Side-chain swaps in a minibinder against an LCCL domain-containing protein

The target was an LCCL domain-containing protein from Orbiliaceae.

Target sequence: MSAPSDMTVANITGKYAMNSKGCKNTDEILKGQGIGWGKRTALSVAPVTITITQTKPADGSAEVLQVESVALKVISSSETIILDGETRKSVHPLWGNITLSAKKIKIADISAETLKEGPWLGEEVIEVIAENETDVKSAKWTAVQIWGFQTINGEHRYFRRVRLTHSGEPIDGHMLYDYSPIDA

Starting binder sequence: GDEENENEMTIRFKDGHELVIDIRPLTPEQLLILLEFLVRLLIKYPKNPSFEGFKAEVEKFMRENFGL

Predicted structure:
Amino acid sequence: MSAPSDMTVANITGKYAMNSKGCKNTDEILKGQGIGWGKRTALSVAPVTITITQTKPADGSAEVLQVESVALKVISSSETIILDGETRKSVHPLWGNITLSAKKIKIADISAETLKEGPWLGEEVIEVIAENETDVKSAKWTAVQIWGFQTINGEHRYFRRVRLTHSGEPIDGHMLYDYSPIDA
Amino acid sequence: GDEENENEMTIRFKDGHELVIDIRPLTPEQLLILLEFLVRLLIKYPKNPSFEGFKAEVEKFMRENFGL
């Protein structure tokens, strides 16, 4: 389902249901992140809903995203993401110990060609960089995500592109979402 | 989709076995209960479990909770 046609990363407050048919390489990316067969299989059969609340503090400090992700009340996460580009440690129920940074960037500043594919709508997108952090000798990975809006099948859609760097060849994927307002 | 329901759910194992679950007899509420059970069961297995053991757990659940 479409988001409002004027929605941009200026305010992405809303509910977003993952549209599995519009996604690409999500299983391969999760596998490259070290996620086991059971959790990947569970995510393939479970509906995933993300609720985002974006706030812009009156004092001019960086915008904040509150992100609530739920799959069947069994797999869930709650994240506070500050759009200031600073790297912060986080413990995620799926990915474990990670570092995360996020900021708005101009579309021209998207670094990888596959992440630029679009067109991206508006002037900016949100860049999110996550990396596993481990004291154990696990395989290192870095996921660069671009969050924003694209026209998909004639509809204004919330869309994410992902580039995973890990021990093998990089993996590029994307996720398509169905929008609904948080409250009627 | 809303024009045709999926009649079954398939979980594929690395050894080539497939667990096929007939979901036609289930109400929407029962299907949600099954999906929650499956997710809770699946997340216990970082690697593909034995087909027989996993199948037995699912069949037991179906019997005990839905009479199937």

All structures and outcomes described here were predicted by computation, and none was measured in an experiment.

The first mutant carried L42Y, in the binder's helix, where L42 lay against target residues W37, G38, T41 and A42. Modelled in complex with the target, it was seemingly a far weaker binder, and the starting sequence remained the working design. No reliable binding pose emerged, suggesting that the long, rigid tyrosine did not fit where leucine had.

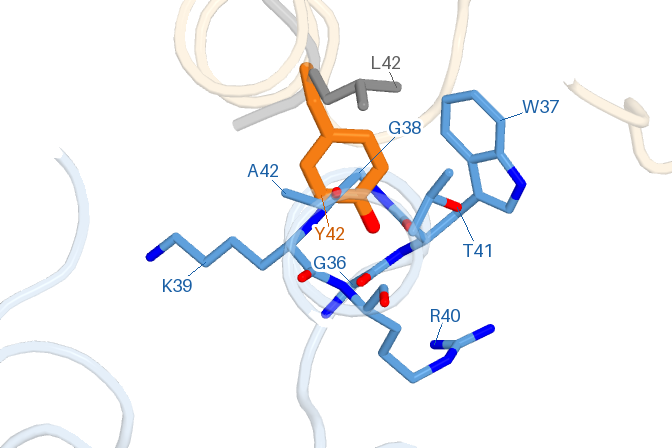
L42Y is laid onto the earlier design's pose beside target W37, G38, T41 and A42, with the old side chain gray, the new one orange and target residues blue. Each close-up shows one of several predicted models, with close polar atoms joined by dashes; the text counts only contacts that most of the models share.

The swap P46D changed a binder loop proline whose backbone hydrogen-bonded to that of target W37. The resulting complex was predicted to be tighter, and D46 entered the working design. The aspartate rested against target G36 and G38 and hydrogen-bonded to the backbone of W37, G38 and K39. These residues begin a helix, where exposed amide groups welcome a negative charge, so D46 probably acted as a helix cap. Elsewhere, binder K14 gained contact with target W37, while binder I11, E36 and V39 lost some packing.

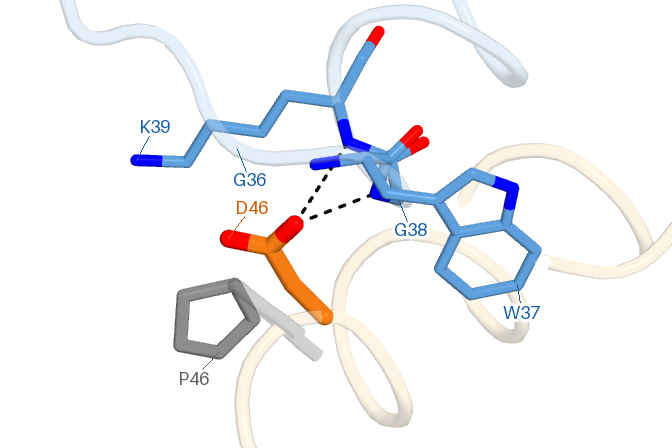
P46D is shown with target G36, W37, G38 and K39.

L42F put phenylalanine in place of the helix leucine that touched target W37, G38, T41 and A42. In a word, the prediction was worse, and leucine stayed. The ring reached the same residues, so the fault probably lay in shape, with a flat aromatic group fitting the target helix less snugly than a branched aliphatic one.

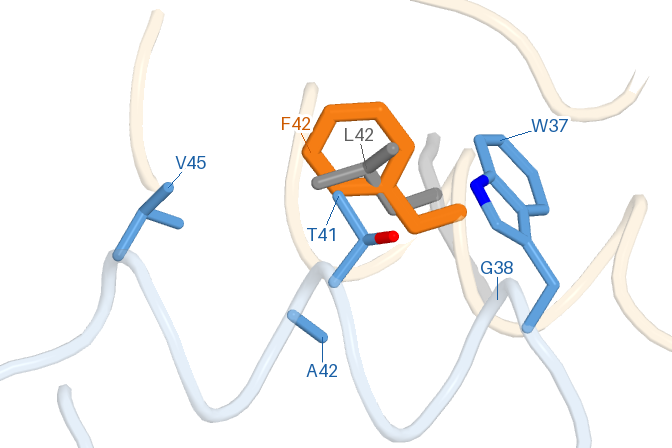
L42F is shown with target W37, G38, T41, A42 and V45.

E3Q removed a charge from the binder's first strand, where E3 only grazed target K21. The prediction classed this mutant as affinity-neutral, and it was not kept. Glutamine made no lasting target contact, which suggested that the charge had contributed little.

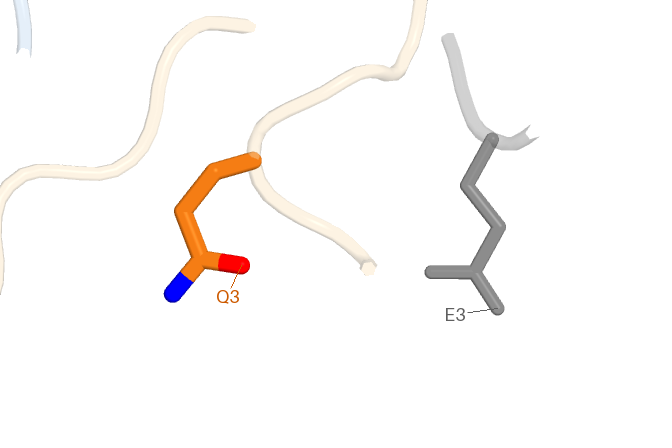
E3Q is shown with the old binder laid onto the new pose and no target residue close enough to draw.

E36W replaced a glutamate in the binder's helix that formed a salt bridge with target K73. In the model, this variant appeared to bind far more weakly than the working design and was dropped. It could not be placed on the target with confidence. The swap removed a charge but also added a large, inflexible ring, which may have been hard to accommodate beside the target's L72 to V74 stretch.

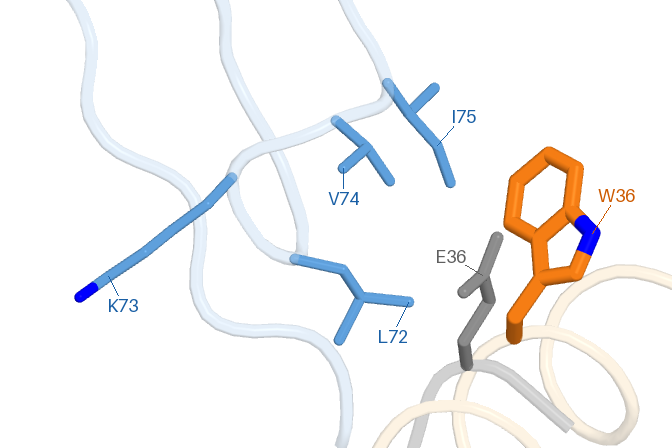
E36W is shown with target L72, K73, V74 and I75.

V39L lengthened a binder helix residue that sat against target A42 and V74. The complex bearing it was expected to be far looser, so valine was retained. The mutant had no dependable pose. Leucine is just as hydrophobic, so its extra carbon and different branching probably crowded a closely fitted site.

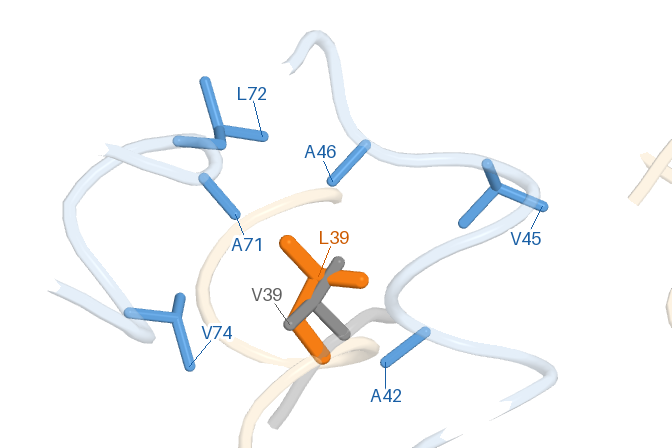
V39L is shown with target A42, V45, A46, A71, L72 and V74.

The next mutant combined F13V, in the binder's second strand, with K14W, in the adjoining loop. Both original residues leaned on target W37. Put briefly, the computed outcome was far worse, and neither swap was kept. V13 still touched W37, but W14 found no stable contact. A thinner covering of the target's indole ring may have been responsible, although the effects of the two swaps could not be separated.

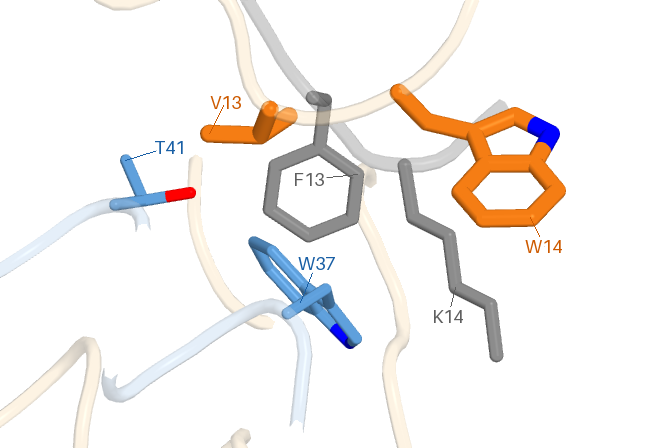
F13V and K14W are shown with target W37 and T41.

D2Y replaced an aspartate in the binder's first strand that only brushed target K21. This mutant was predicted to be strongly affinity-enhancing and became the working design. Y2 settled against target S44 and V45, plausibly burying surface that a small, charged side chain could not. Binder I11 and E36 regained their packing with target W37 and V74, respectively, and binder V39 traded target A42 for V45.

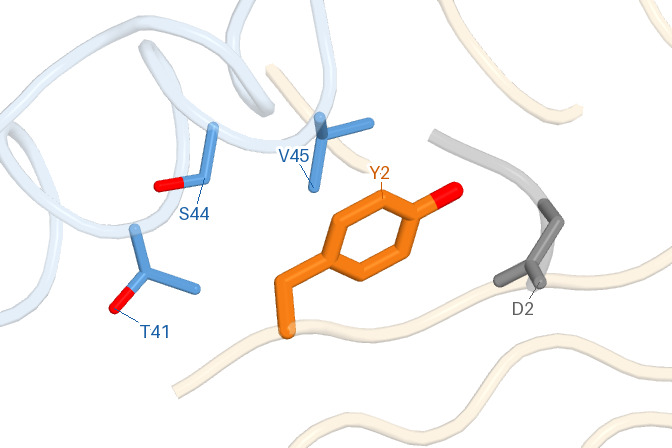
D2Y is shown with target T41, S44 and V45, with the old binder laid onto the new pose.

K14P and L35K were made together. In the binder's loop, K14 touched target W37, while in its helix L35 only skimmed target V45 and L72. Modelled with the target, the double mutant seemed a stronger binder, and both swaps were carried forward. P14 kept the W37 contact, K35 lay against V45, and binder V39 recovered target A42. Proline may have stiffened the loop, and lysine's hydrocarbon stem may have covered V45 while leaving its charge in water, but neither swap could be credited alone.

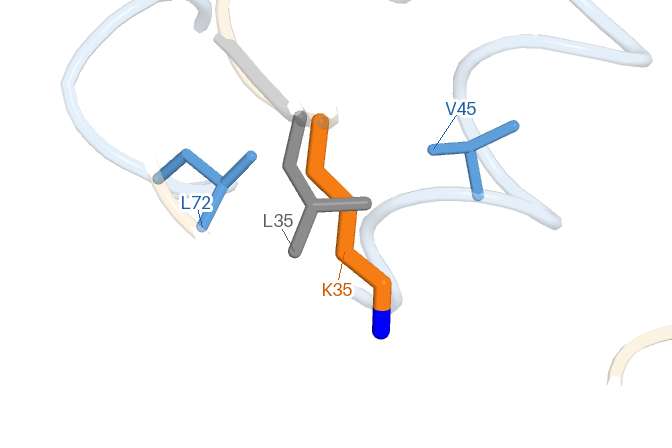
L35K is shown with target V45 and L72.

K35I was then paired with L42F, both in the binder's helix. K35 had touched target V45, and L42 had touched target W37, G38, T41 and A42. The computed complex was likely looser than with the working design, and the pair was discarded. I35 contacted target L72 instead, and F42 added V45 to leucine's partners, but binder Y2, E36 and V39 lost target S44, L72 and A42, respectively. L42F had already fared worse alone, making it a likely contributor, while the effect of K35I remained unknown.

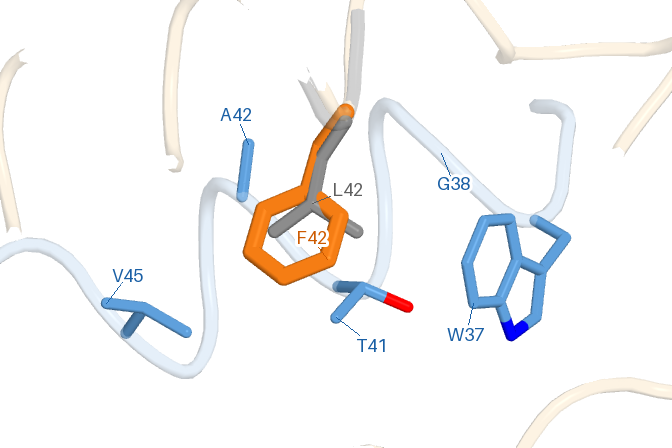
L42F is shown among target W37, G38, T41, A42 and V45.

G1L added a side chain at the start of the binder's first strand, where glycine had only glancing contact with target W37 and T41. In a word, the predicted effect was neutral, and glycine stayed. L1 reached target D27, R40 and T41, while binder I43 lost target K39. Contacts made by a chain end may have been too exposed or mobile to add much.

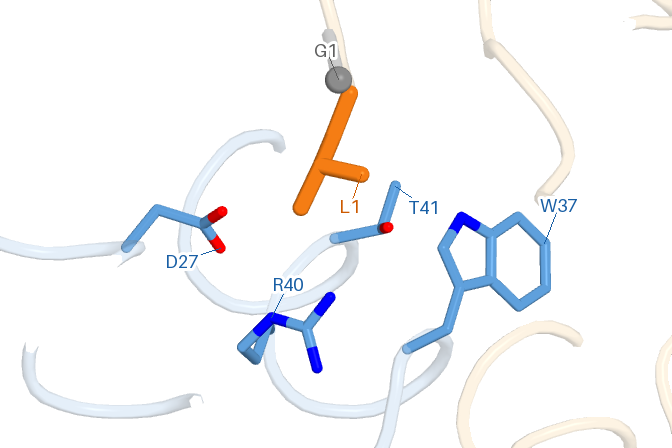
G1L is shown with target D27, W37, R40 and T41.

N5S shortened a residue in the binder's first strand that had no persistent contact with the target. The mutant was computed to be affinity-neutral and was set aside. Serine did not engage the target either, so this exchange of small polar groups presumably left the interface undisturbed.

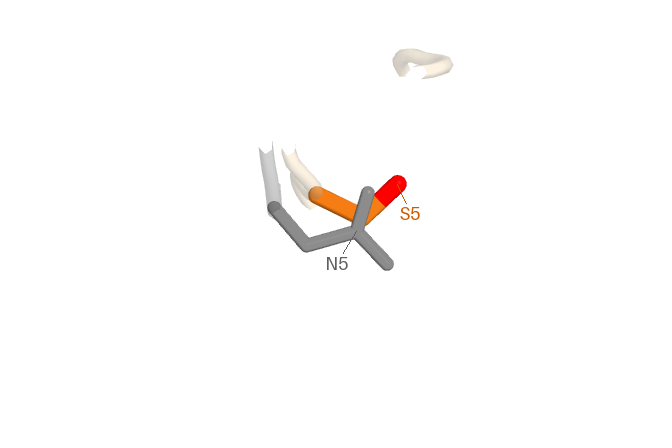
N5S is shown with no target residue near enough to draw.

Y2F removed the hydroxyl from the binder tyrosine lying on target S44 and V45. The modelled variant was seemingly no different as a binder, and Y2 remained. Phenylalanine kept the same partners, implying that the ring mattered more than its hydroxyl.

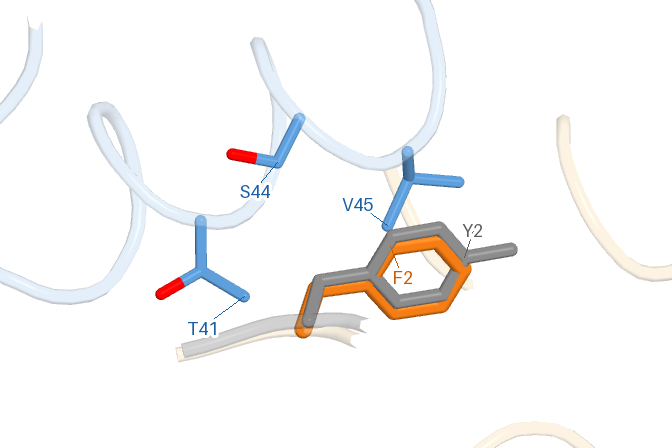
Y2F is shown with target T41, S44 and V45.

R12K altered a residue in the binder's second strand whose backbone hydrogen-bonded to target W37. The complex was predicted to be about as tight as before, so arginine was retained. Lysine preserved the bond, as might be expected of a main-chain interaction. Binder I43 lost contact with target K39 at no evident cost.

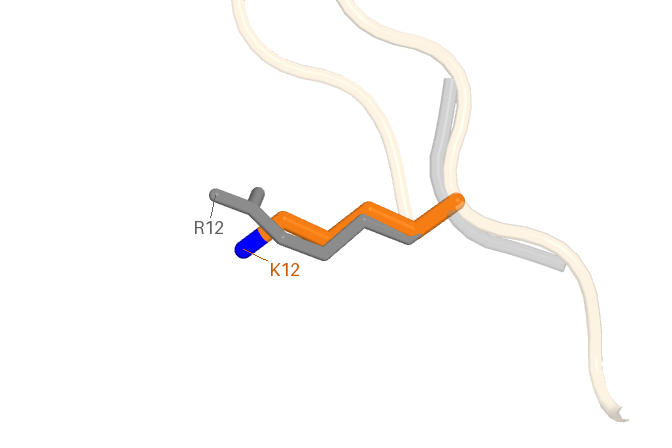
R12K is shown with no target residue within drawing range.

R40K changed an arginine in the binder's helix that rested on target V74. The prediction could be summed up as neutral, and the working design was unchanged. K40 also rested on V74, probably because either long side chain could offer a hydrocarbon stem to the valine.

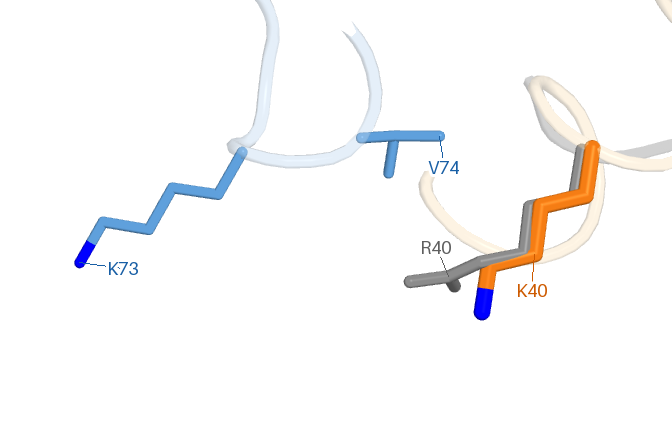
R40K is shown with target K73 and V74.

E36R reversed the charge of the binder helix glutamate, which now touched target L72 and V74 as well as pairing with K73. The mutant's predicted class was affinity-neutral, and it was not adopted. R36 brought a like charge close to K73 but kept the V74 contact and hydrogen-bonded to the backbone of L72, perhaps in compensation. The salt bridge thus seemed replaceable, pointing to tryptophan's shape or low polarity as the likelier problem in E36W.

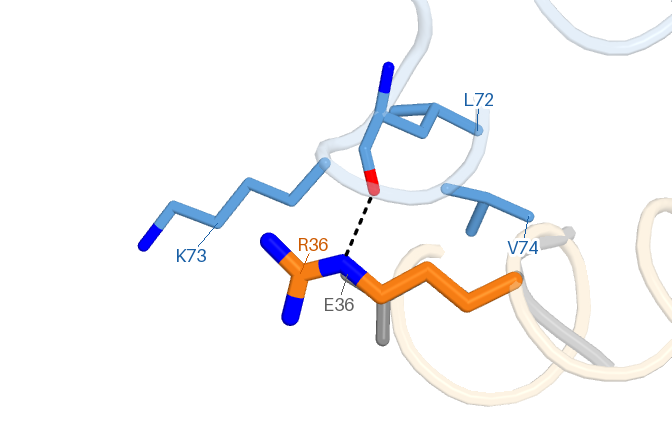
E36R is shown with target L72, K73 and V74.

The best design overall carried D2Y, K14P, L35K and P46D. It had a confidently modelled interface and was predicted to bind far better than the starting binder.

Final binder sequence: GYEENENEMTIRFPDGHELVIDIRPLTPEQLLILKEFLVRLLIKYDKNPSFEGFKAEVEKFMRENFGL

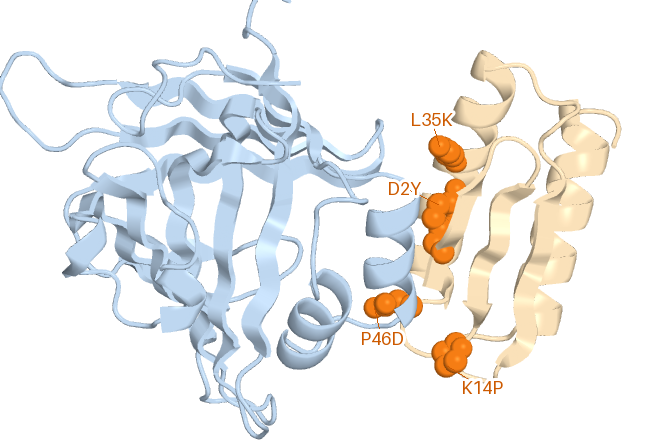
The whole final complex is shown with the target pale blue, the binder pale orange and the side chains that differ from the start as orange spheres.

The predictions favored a binder that enclosed the target helix running from W37 to V45 and reached the neighboring L72 to I75 stretch. They preferred aspartate at binder position 46, apparently to cap that helix, and an aromatic ring, tyrosine or phenylalanine, at position 2 over target S44 and V45. Binder I11, F13, P14 and P49 surrounded target W37 with nonpolar surface, aided by a backbone hydrogen bond from position 12. P14 and K35 were favored as a pair. Long, flexible, charged side chains suited binder positions 36 and 40 beside target V74, with either charge tolerated at 36, while the swaps at 1, 3 and 5 made little difference.

At the center of the interface, the predictions favored closely fitted aliphatic residues, valine at binder position 39 and leucine at 42. They argued against lengthening 39 to leucine, placing an aromatic ring at 42 or tryptophan at 36, and combining F13V with K14W.